# Interface edits in a minibinder against an alphaproteobacterial ATPase

The binder covered a mixed hydrophobic and charged surface, formed by several helices and adjoining loops, on a predicted ATPase from Alphaproteobacteria. The starting design was a 68-residue, three-helix minibinder. Structures and effects on binding all came from computational prediction, not from measurement.

Target sequence: MNRFVVISGCSGGGKSTLLAELAARGHAVVEEPGRRIVKEEVEGKGAALPWVDLAAFARRAIDMAIADRALAAANDGWTFFDRGLIDAATALEQATGETVAARLNASHPYHARVFMTPPWPEIYIGDAERRHSLNTAVAEYDRLTAAYPALGYEVIPLPKAPVGERADFVLDTLRMEG

Starting binder sequence: MEDKEERRRRIMREFMEAFRRLLERLNQSENPDEADRAALSFMLSIAVEYFEEENPEEWREFLEELSQ

Backbone model:
């Protein structure tokens, strides 16, 4: 049984709040590679920031996701990843046209079930930002819900519910699988 | 030599400028480039949360400017 569980999805879907709740319940949680990369690049030259060089950002995220899995191997029980290798690989493919996700997944698999935060339109505000933010979130969600099944994962949308119910849903779903 | 706070403010300004320019390109295009959509997605999900936590007043001011 692979205990490395990915939680992914579109921006603004409540993903970080869910990861925080799972951590509060005592589960191991791995912070999103992208957030950690931004923190590192602010302290450095900034050359791999996603708005500077998306490909460089994605390559850093791939390396970080692989390292995260290696470190998580020491954990007992579930480890929840706030996005993972496939998210980073698809970002690289978007930026460059390279095809890398299948190869990377073959040697770095996660648990067969991936949980997805769907677009949640009610949390977007601002006229111009709202239009592009929602369209971008829908496109991201569609892309991820196609990419993960193409690699053999079952994508499970999270309910649009309070975070406690979302965490219950995740853990109950994993309990039924064992 | 740029100290830590000066560097963070510079990065914040560069982020805000890139965000505005990206929105302009998306508004002017019927078929937005996939790389631009991916960049916006990462800007919204990662950098927004990062800057909101680290510089909430500056982030709020940026959103107010963007709304006008």
């Amino acid at each position: 049984m692979n205990r490395f569980v990915v939680i992914s999805g579109c921006s603004g879907g409540g993903k970080s709040t869910l990861l925080a709740e799972l951590a509060a319940r005592g589960h191991a949680v791995v912070e999103e590679p992208g957030r950690r990369i931004v923190k590192e690049e602010v302290e450095g030259k900034g050359a791999a920031l996603p708005w500077v060089d998306l490909a460089a950002f994605a390559r850093r995220a791939i390396d970080m996701a692989i390292a995260d899995r290696a470190l998580a191997a020491a954990n007992d029980g579930w480890t929840f990843f706030d996005r993972g290798l496939i998210d980073a690989a698809t970002a690289l493919e978007q930026a460059t046209g390279e095809t890398v996700a299948a190869r990377l997944n073959a040697s770095h698999p996660y648990h067969a079930r991936v949980f997805m935060t769907p677009p949640w339109p009610e949390i977007y505000i601002g006229d111009a930002e709202r239009r592009h933010s929602l369209n971008t979130a829908v496109a991201e969600y569609d892309r991820l819900t196609a990419a993960y099944p193409a690699l053999g994962y079952e994508v499970i949308p999270l309910p649009k519910a309070p975070v406690g119910e979302r965490a219950d849903f995740v853990l109950d779903t994993l309990r039924m699988e064992g | 030599m740029e100290d830590k706070e000066e560097r963070r403010r510079r990065i914040m300004r560069e982020f805000m400028e890139a965000f505005r320019r990206l929105l302009e390109r998306l508004n002017q295009s019927e078929n937005p480039d996939e790389a631009d959509r991916a960049a916006l997605s990462f800007m919204l999900s990662i950098a927004v949360e990062y800057f909101e936590e680290e510089n909430p007043e500056e982030w709020r001011e940026f959103l107010e400017e963007l709304s006008q």

The target presented a hydrophobic patch of Pro50, Leu54, Phe57 and Ala91, with Trp51 alongside. An adjacent helix carried Arg35, Val38, Val42 and Glu43, and another flank ran from His132 to Glu140. Binder helices 1 and 2 made the initial contacts. Each variant was built on and compared with the baseline, the best design up to that point.

## Along helix 2

The first variant, A38G, removed the methyl group with which binder Ala38 rested against target Gln94. Binding under this edit was predicted to be preserved. The glycine only grazed target Gln94 and Arg143, while small contacts appeared elsewhere on helix 2, suggesting that the methyl contributed little. The starting design remained the baseline.

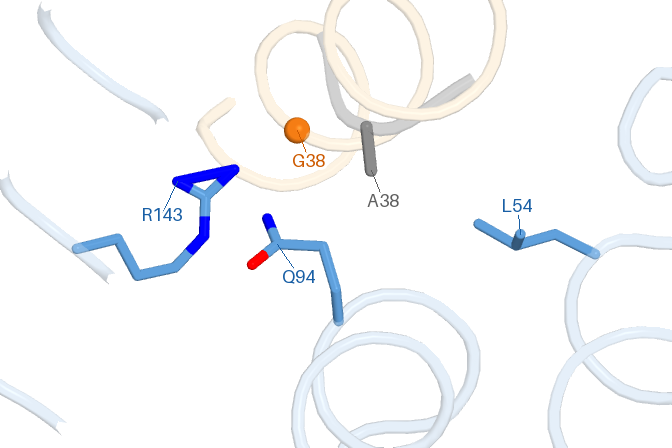
A38G near target Leu54, Gln94 and Arg143, with the old side chain in gray, the new one in orange and target residues in blue. These views use one predicted model apiece and draw its polar contacts as dashes; the text goes by what most predictions agree on, which may be fewer bonds.

E49Y/Y50E/E53Q replaced binder Glu49 and Glu53, both salt-bridged to target Arg35, and Tyr50, which lay against target Val38, Lys39 and Val42. The predicted affinity class was unaltered. Binder Tyr49 packed against target Ser16 and Arg35, Gln53 had no stable partner, and Glu50 took over the salt bridge. Keeping a carboxylate at Arg35 may have offset the lost contacts. The edits were not retained.

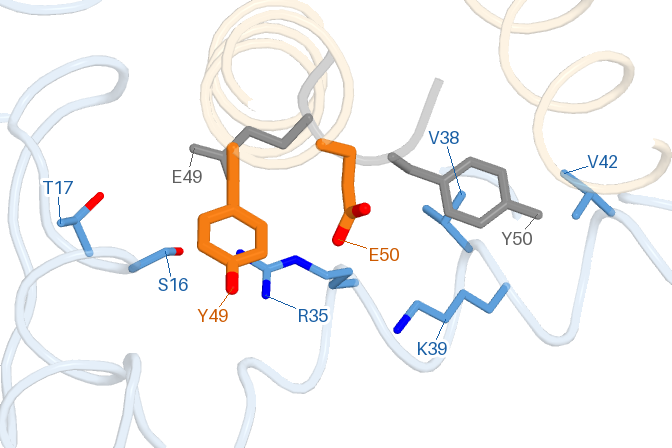
Y50E and E49Y with target Ser16, Arg35, Val38, Lys39 and Val42.

In E34N/R37Y/E53Q, binder Glu53 had paired with target Arg35, whereas Glu34 had only brushed target Gln94 and Arg143, and Arg37 had grazed target Thr136. With these edits in the sequence, expected affinity was unchanged. Binder Tyr37 settled against target Thr136 and Ala139, Asn34 stayed marginal, and Gln53 made no lasting contact. The bridge from position 53 appeared dispensable, perhaps because binder Glu49 remained. The baseline stood.

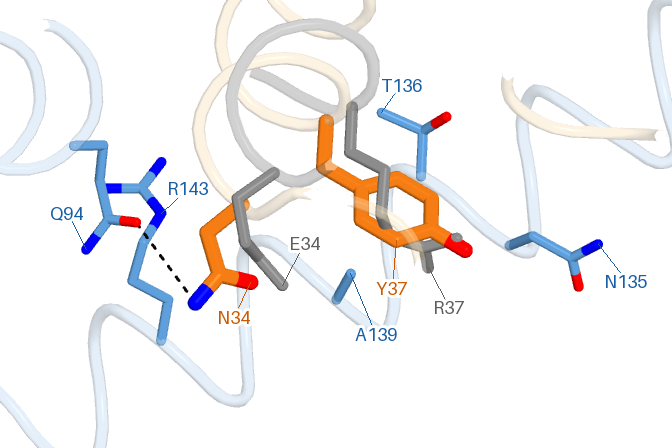
R37Y and E34N with target Gln94, Thr136, Ala139 and Arg143.

F15M/R37I/S41K altered binder Phe15, which packed against target Trp51, Arg37 at the edge of target Thr136, and Ser41, which hydrogen-bonded to target Glu140. Modelled binding was impaired, and the variant was rejected. The complex could not be placed reliably, so no new contacts could be assigned. Loss of the aromatic ring or crowding by the long lysine were both plausible causes.

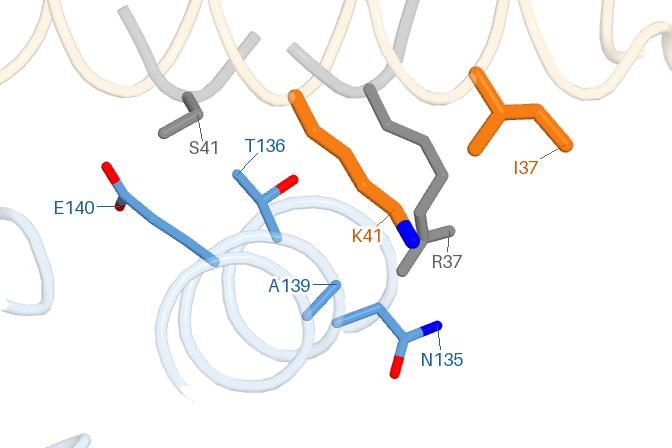
S41K and R37I with target Asn135, Thr136, Ala139 and Glu140.

## The binder's flanks

S67N changed a binder serine near the end of helix 3 that had no consistent target partner. The computed affinity class stayed the same. The asparagine lightly touched target Ile125 and Asp127, while binder Ser41 and Phe51 lost their respective contacts with target Glu140 and Trp51. Position 67 seemed too peripheral to matter, and the edit was dropped.

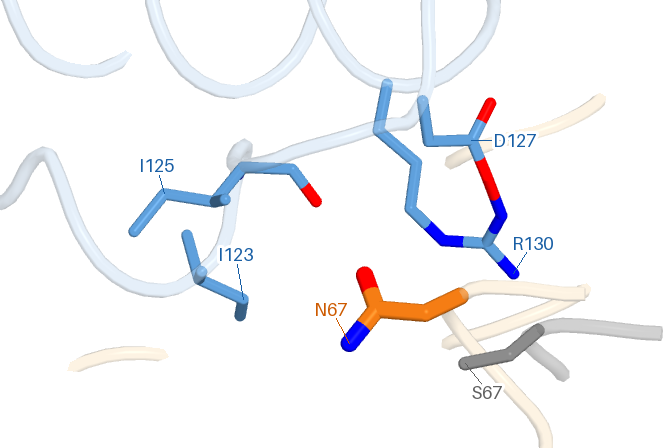
S67N with target Ile123, Ile125, Asp127 and Arg130.

L26K placed a charge in helix 1, where binder Leu26 had leaned on target His132. With lysine there, affinity was predicted to be unchanged. The new side chain found no steady partner, but binder Ser41 and Ser45 gained hydrogen bonds to target Arg143 and Glu140, respectively. The leucine contact was apparently expendable. The edit was not kept.

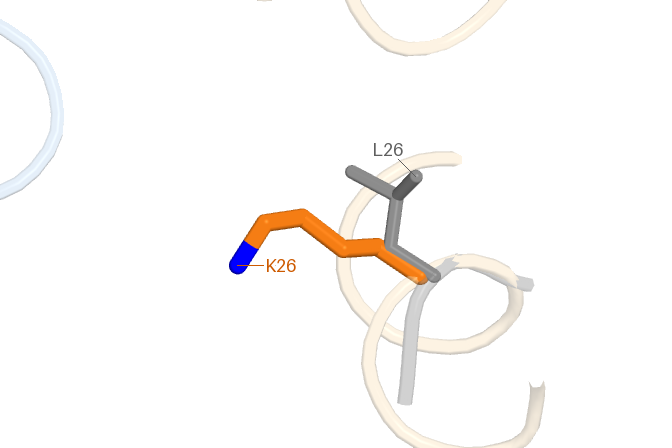
L26K, with the old binder overlaid on the new pose and no target residue near enough to be drawn.

V48S substituted a small polar residue for binder Val48, which made no persistent contact with the target. Predicted binding under this edit was improved, and V48S became the baseline. The serine also lacked a stable partner, and binder Leu40 lost its contact with target Thr136. The contacts did not explain the gain, although an indirect effect on the seating of helix 2 was possible.

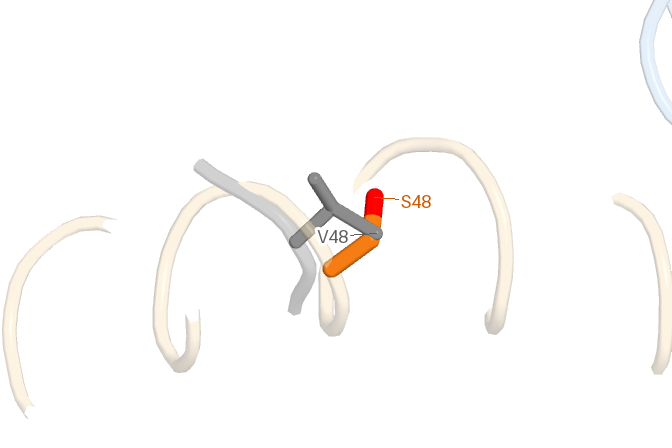
V48S, with no target residue near enough to be drawn.

## The hydrophobic patch and its surroundings

R37V/F42E/F51I involved binder Phe42, seated on target Pro50, Leu54, Phe57 and Ala91. Binder Phe51 had packed against target Trp51, and Arg37 now skimmed target Asn135 and Ala139. The predicted affinity class was compromised, and the variant was discarded. Binder Glu42 still reached target Pro50 and Phe57 but lay close to the like charge of target Glu32. Ile51 lost steady contact, Val37 grazed target Thr136, and binder Glu49 came near both target Lys15 and Asp82. A carboxylate in a greasy site beside another acid was the likeliest liability, though it was not tested alone.

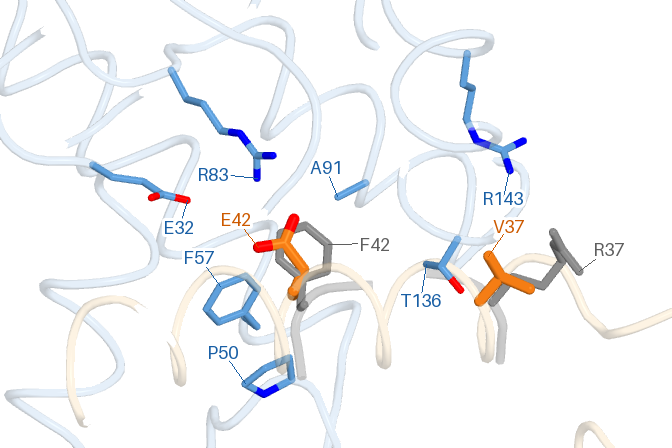
F42E and R37V with target Glu32, Pro50, Phe57, Ala91 and Thr136.

S67N was next applied to the V48S baseline, in which binder Ser67 lightly touched target Ala128. With the edit in place, computed affinity was unchanged. The asparagine packed against that alanine and hydrogen-bonded to its backbone, but a bond at an exposed helix end probably offered little over water. The baseline was kept.

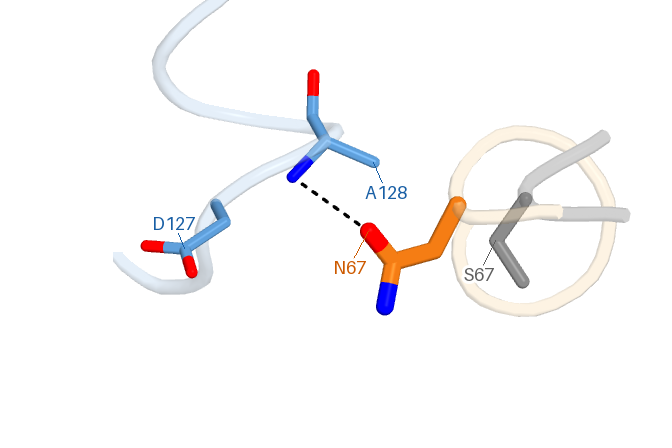
S67N with target Asp127 and Ala128.

S41M/F42M/Y50F changed binder Ser41, hydrogen-bonded to target Glu140, Phe42 in the hydrophobic patch, and Tyr50 against target Val38, Lys39 and Val42. Binding was predicted to be impaired, and the edits were set aside. Binder Met41 packed against target Ala137 and Glu140 without the hydrogen bond. Met42 reached only Pro50 and Phe57 of the patch, while Phe50 kept the tyrosine's partners. Replacing a hydroxyl with nonpolar bulk beside target Glu140 may have been costly, but the edits were not separated.

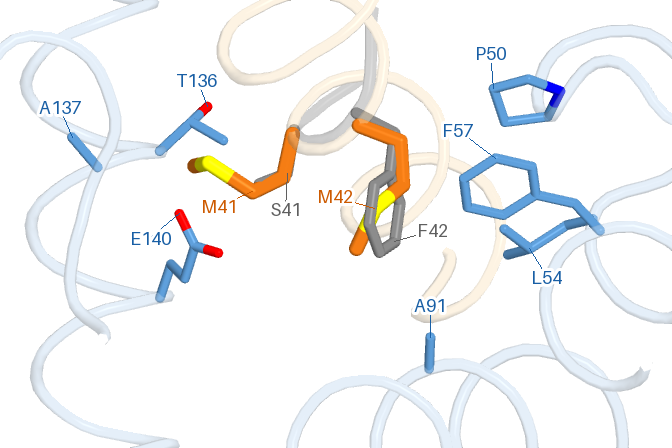
F42M and S41M with target Pro50, Leu54, Phe57, Ala137 and Glu140.

F42M/I46S/Y50D edited successive turns of helix 2. Binder Phe42 occupied the patch, Ile46 lay against target Glu32, Gly34, Arg35 and Val38, and Tyr50 covered target Val38, Lys39 and Val42. The predicted affinity class was greatly improved, and this variant became the baseline, with V48S carried along.

This time binder Met42 reached target Pro50, Leu54, Phe57 and Ala91. Ser46 sat against target Gly34 and Phe57, and Asp50 formed a salt bridge with target Arg35. Unedited binder Ser45 gained a hydrogen bond to target Glu32 and a backbone hydrogen bond with target Ser11. Smaller side chains at 46 and 50 may have let the helix settle closer. No single edit could be credited: F42M had also appeared in a poorer variant, and an acid at position 50 in a neutral one.

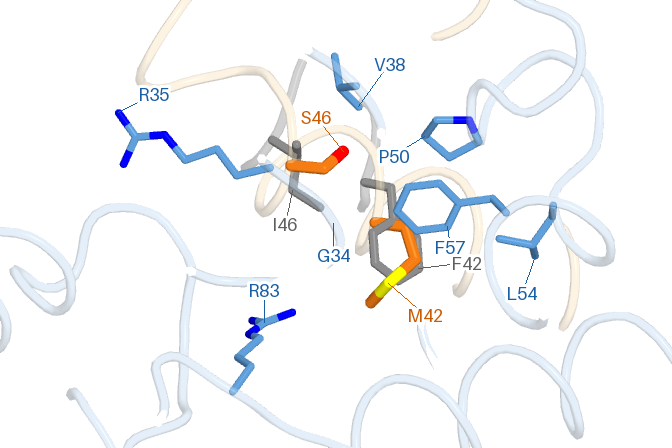
F42M and I46S with target Gly34, Arg35, Pro50, Leu54 and Phe57.

## Around Trp51, Arg35 and the outer loop

S67N was then tested on this baseline, where binder Ser67 skirted target Tyr124, Ile125 and Gly126. Modelled binding was preserved. The asparagine only brushed target Ile125, again consistent with a peripheral position, and the salt bridge from binder Arg8 to target Glu43 disappeared. Serine was retained.

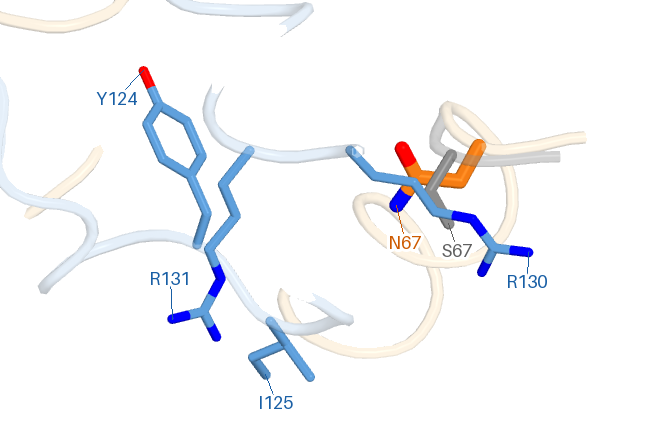
S67N with target Tyr124, Ile125, Arg130 and Arg131.

R8K/F15Y/L23F made conservative changes along helix 1. Binder Arg8 had contacted target Val42 and paired with Glu43, Phe15 had packed against target Trp51, and Leu23 against target Leu134. The expected affinity class was unaltered. Binder Lys8 lost the salt bridge, but Tyr15 maintained the tryptophan contact, and Phe23 reached both Leu134 and Ala137 on the target. Retaining the hydrophobic contacts probably accounted for the tolerance. The edits were not adopted.

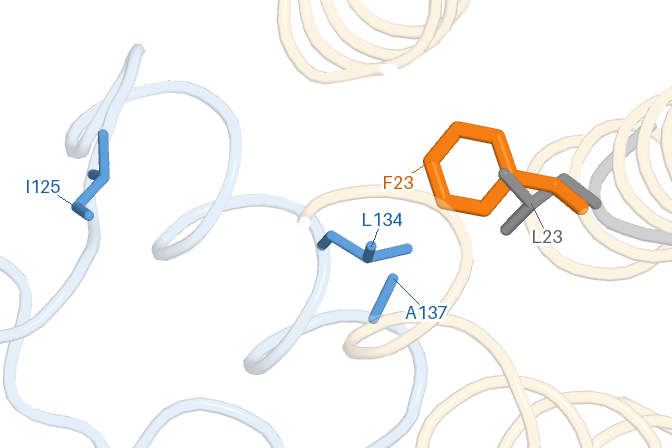
L23F with target Ile125, Leu134 and Ala137.

L44F/A47Y/L63K enlarged two lightly engaged binder residues: Leu44, near target Ser11, Leu134 and Val138, and Ala47, near target Val38 and Trp51. It also replaced binder Leu63, which rested on target Ile123. With these edits present, predicted affinity was far lower, and the baseline was kept. Binder Phe44 met target Ser11 and Ser133, Tyr47 met target Val38, Val42 and Trp51, and Lys63 lay against target Glu129 but close to the positive Arg130. Binder Ile11 and Glu49 lost their respective contacts with target Trp51 and Ser16. The rings may have wedged the surfaces apart despite their added contacts, and charge repulsion may have contributed.

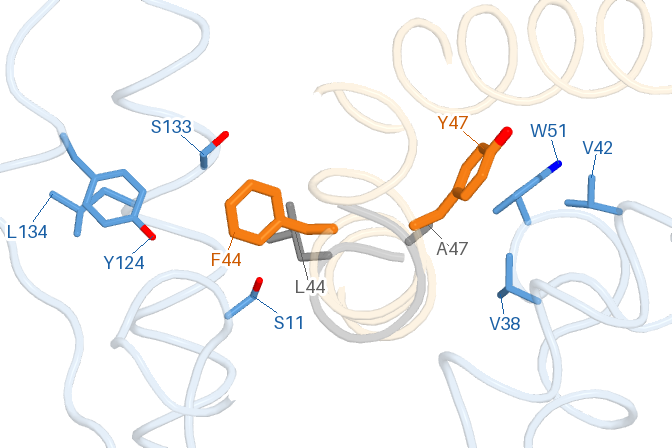
L44F and A47Y with target Ser11, Val38, Val42, Trp51 and Ser133.

In E34Q/L40I/E49M, binder Glu34 had grazed target Gln94, and Leu40 had packed against target Val138. Binder Glu49 had been salt-bridged to target Arg35 and hydrogen-bonded to Ser16. Computed binding was severely impaired, and the variant was rejected. Binder Gln34 remained marginal, Ile40 had no stable contact, and Met49 merely packed against the arginine. Losing both the polar bonds and the leucine contact could explain the drop. Glu49 was not necessarily responsible, since it had been replaced without a net penalty in E49Y/Y50E/E53Q on the starting design.

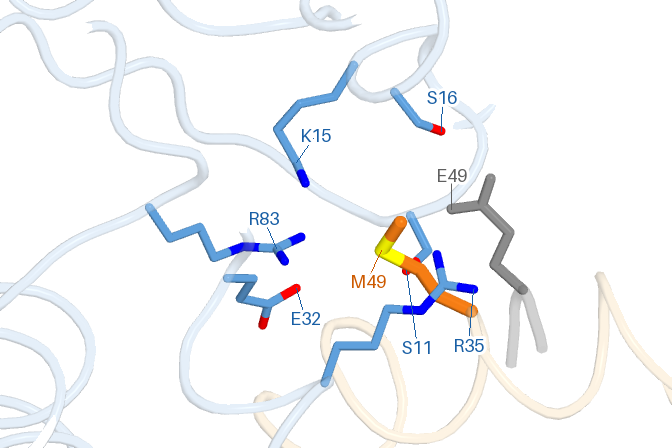
E49M with target Ser11, Lys15, Ser16 and Arg35.

F15L/E34A/L66M changed binder Phe15, against target Trp51, together with Glu34 and Leu66, which lightly touched target Gln94 and the Ile125–Gly126 loop, respectively. The predicted affinity class was heavily compromised, and the edits were dropped. No reliable binding pose emerged. Both variants lacking a ring at position 15 had behaved this way, whereas tyrosine had been tolerated. That pattern suggested a need for aromatic packing against Trp51, although other edits were present each time.

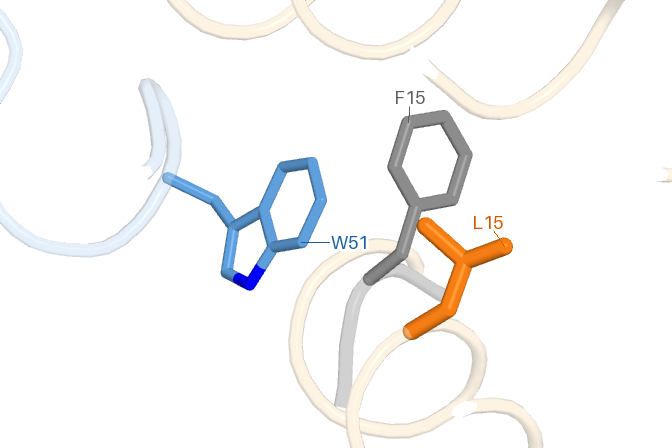
F15L with target Trp51.

L23I altered the branching of binder Leu23, which packed against target Leu134. With isoleucine in the sequence, expected affinity was unchanged. The side chain switched to target Ile125, and binder Leu44 gained contact with target Trp120. This edge appeared to accommodate various hydrophobic shapes. The edit was not carried forward.

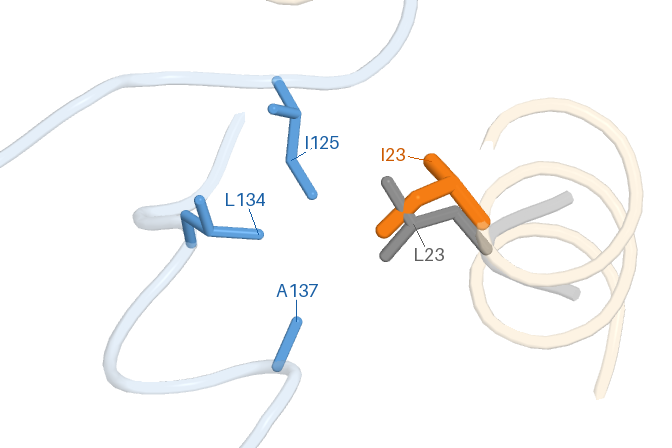
L23I with target Ile125, Leu134 and Ala137.

## What the target favored

The best design was F42M/I46S/V48S/Y50D. It was predicted to bind far better than the starting design, with a confidently modelled interface.

Final binder sequence: MEDKEERRRRIMREFMEAFRRLLERLNQSENPDEADRAALSMMLSSASEDFEEENPEEWREFLEELSQ

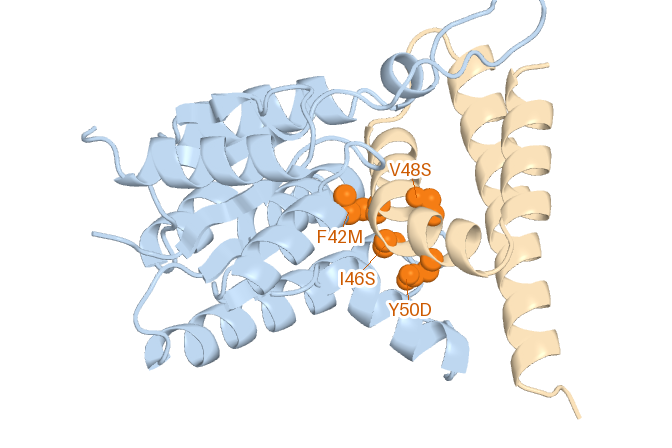
The final complex, with the target in pale blue, the binder in pale orange and side chains that differ from the start as orange spheres.

The predictions favored two hydrophobic anchors. One was an aromatic residue at binder position 15 against target Trp51, supported by binder Ile11, Ala18 and Met43. The other was methionine or phenylalanine at binder position 42, covering target Pro50, Leu54, Phe57 and Ala91. Binder Leu40 and Leu63 added nonpolar contacts with target Val138 and Ile123.

Around these anchors, the models favored small or acidic side chains on helix 2. Binder Ser41 bonded to target Glu140, Ser45 bonded to target Glu32 and Arg83, and Ser46 fitted against target Gly34. Binder Glu49 and Asp50 both paired with target Arg35. Serine at 48 was the only individually demonstrated gain, despite having no steady target contact. Binder positions 23, 26, 38 and 67 tolerated the substitutions tried.

The features to avoid, all inferred from combined edits, were a nonaromatic residue at binder position 15, long side chains at 41, an acid at 42, bulky rings at 44 and 47, a positive charge at 63, and the joint loss of Leu40 and Glu49.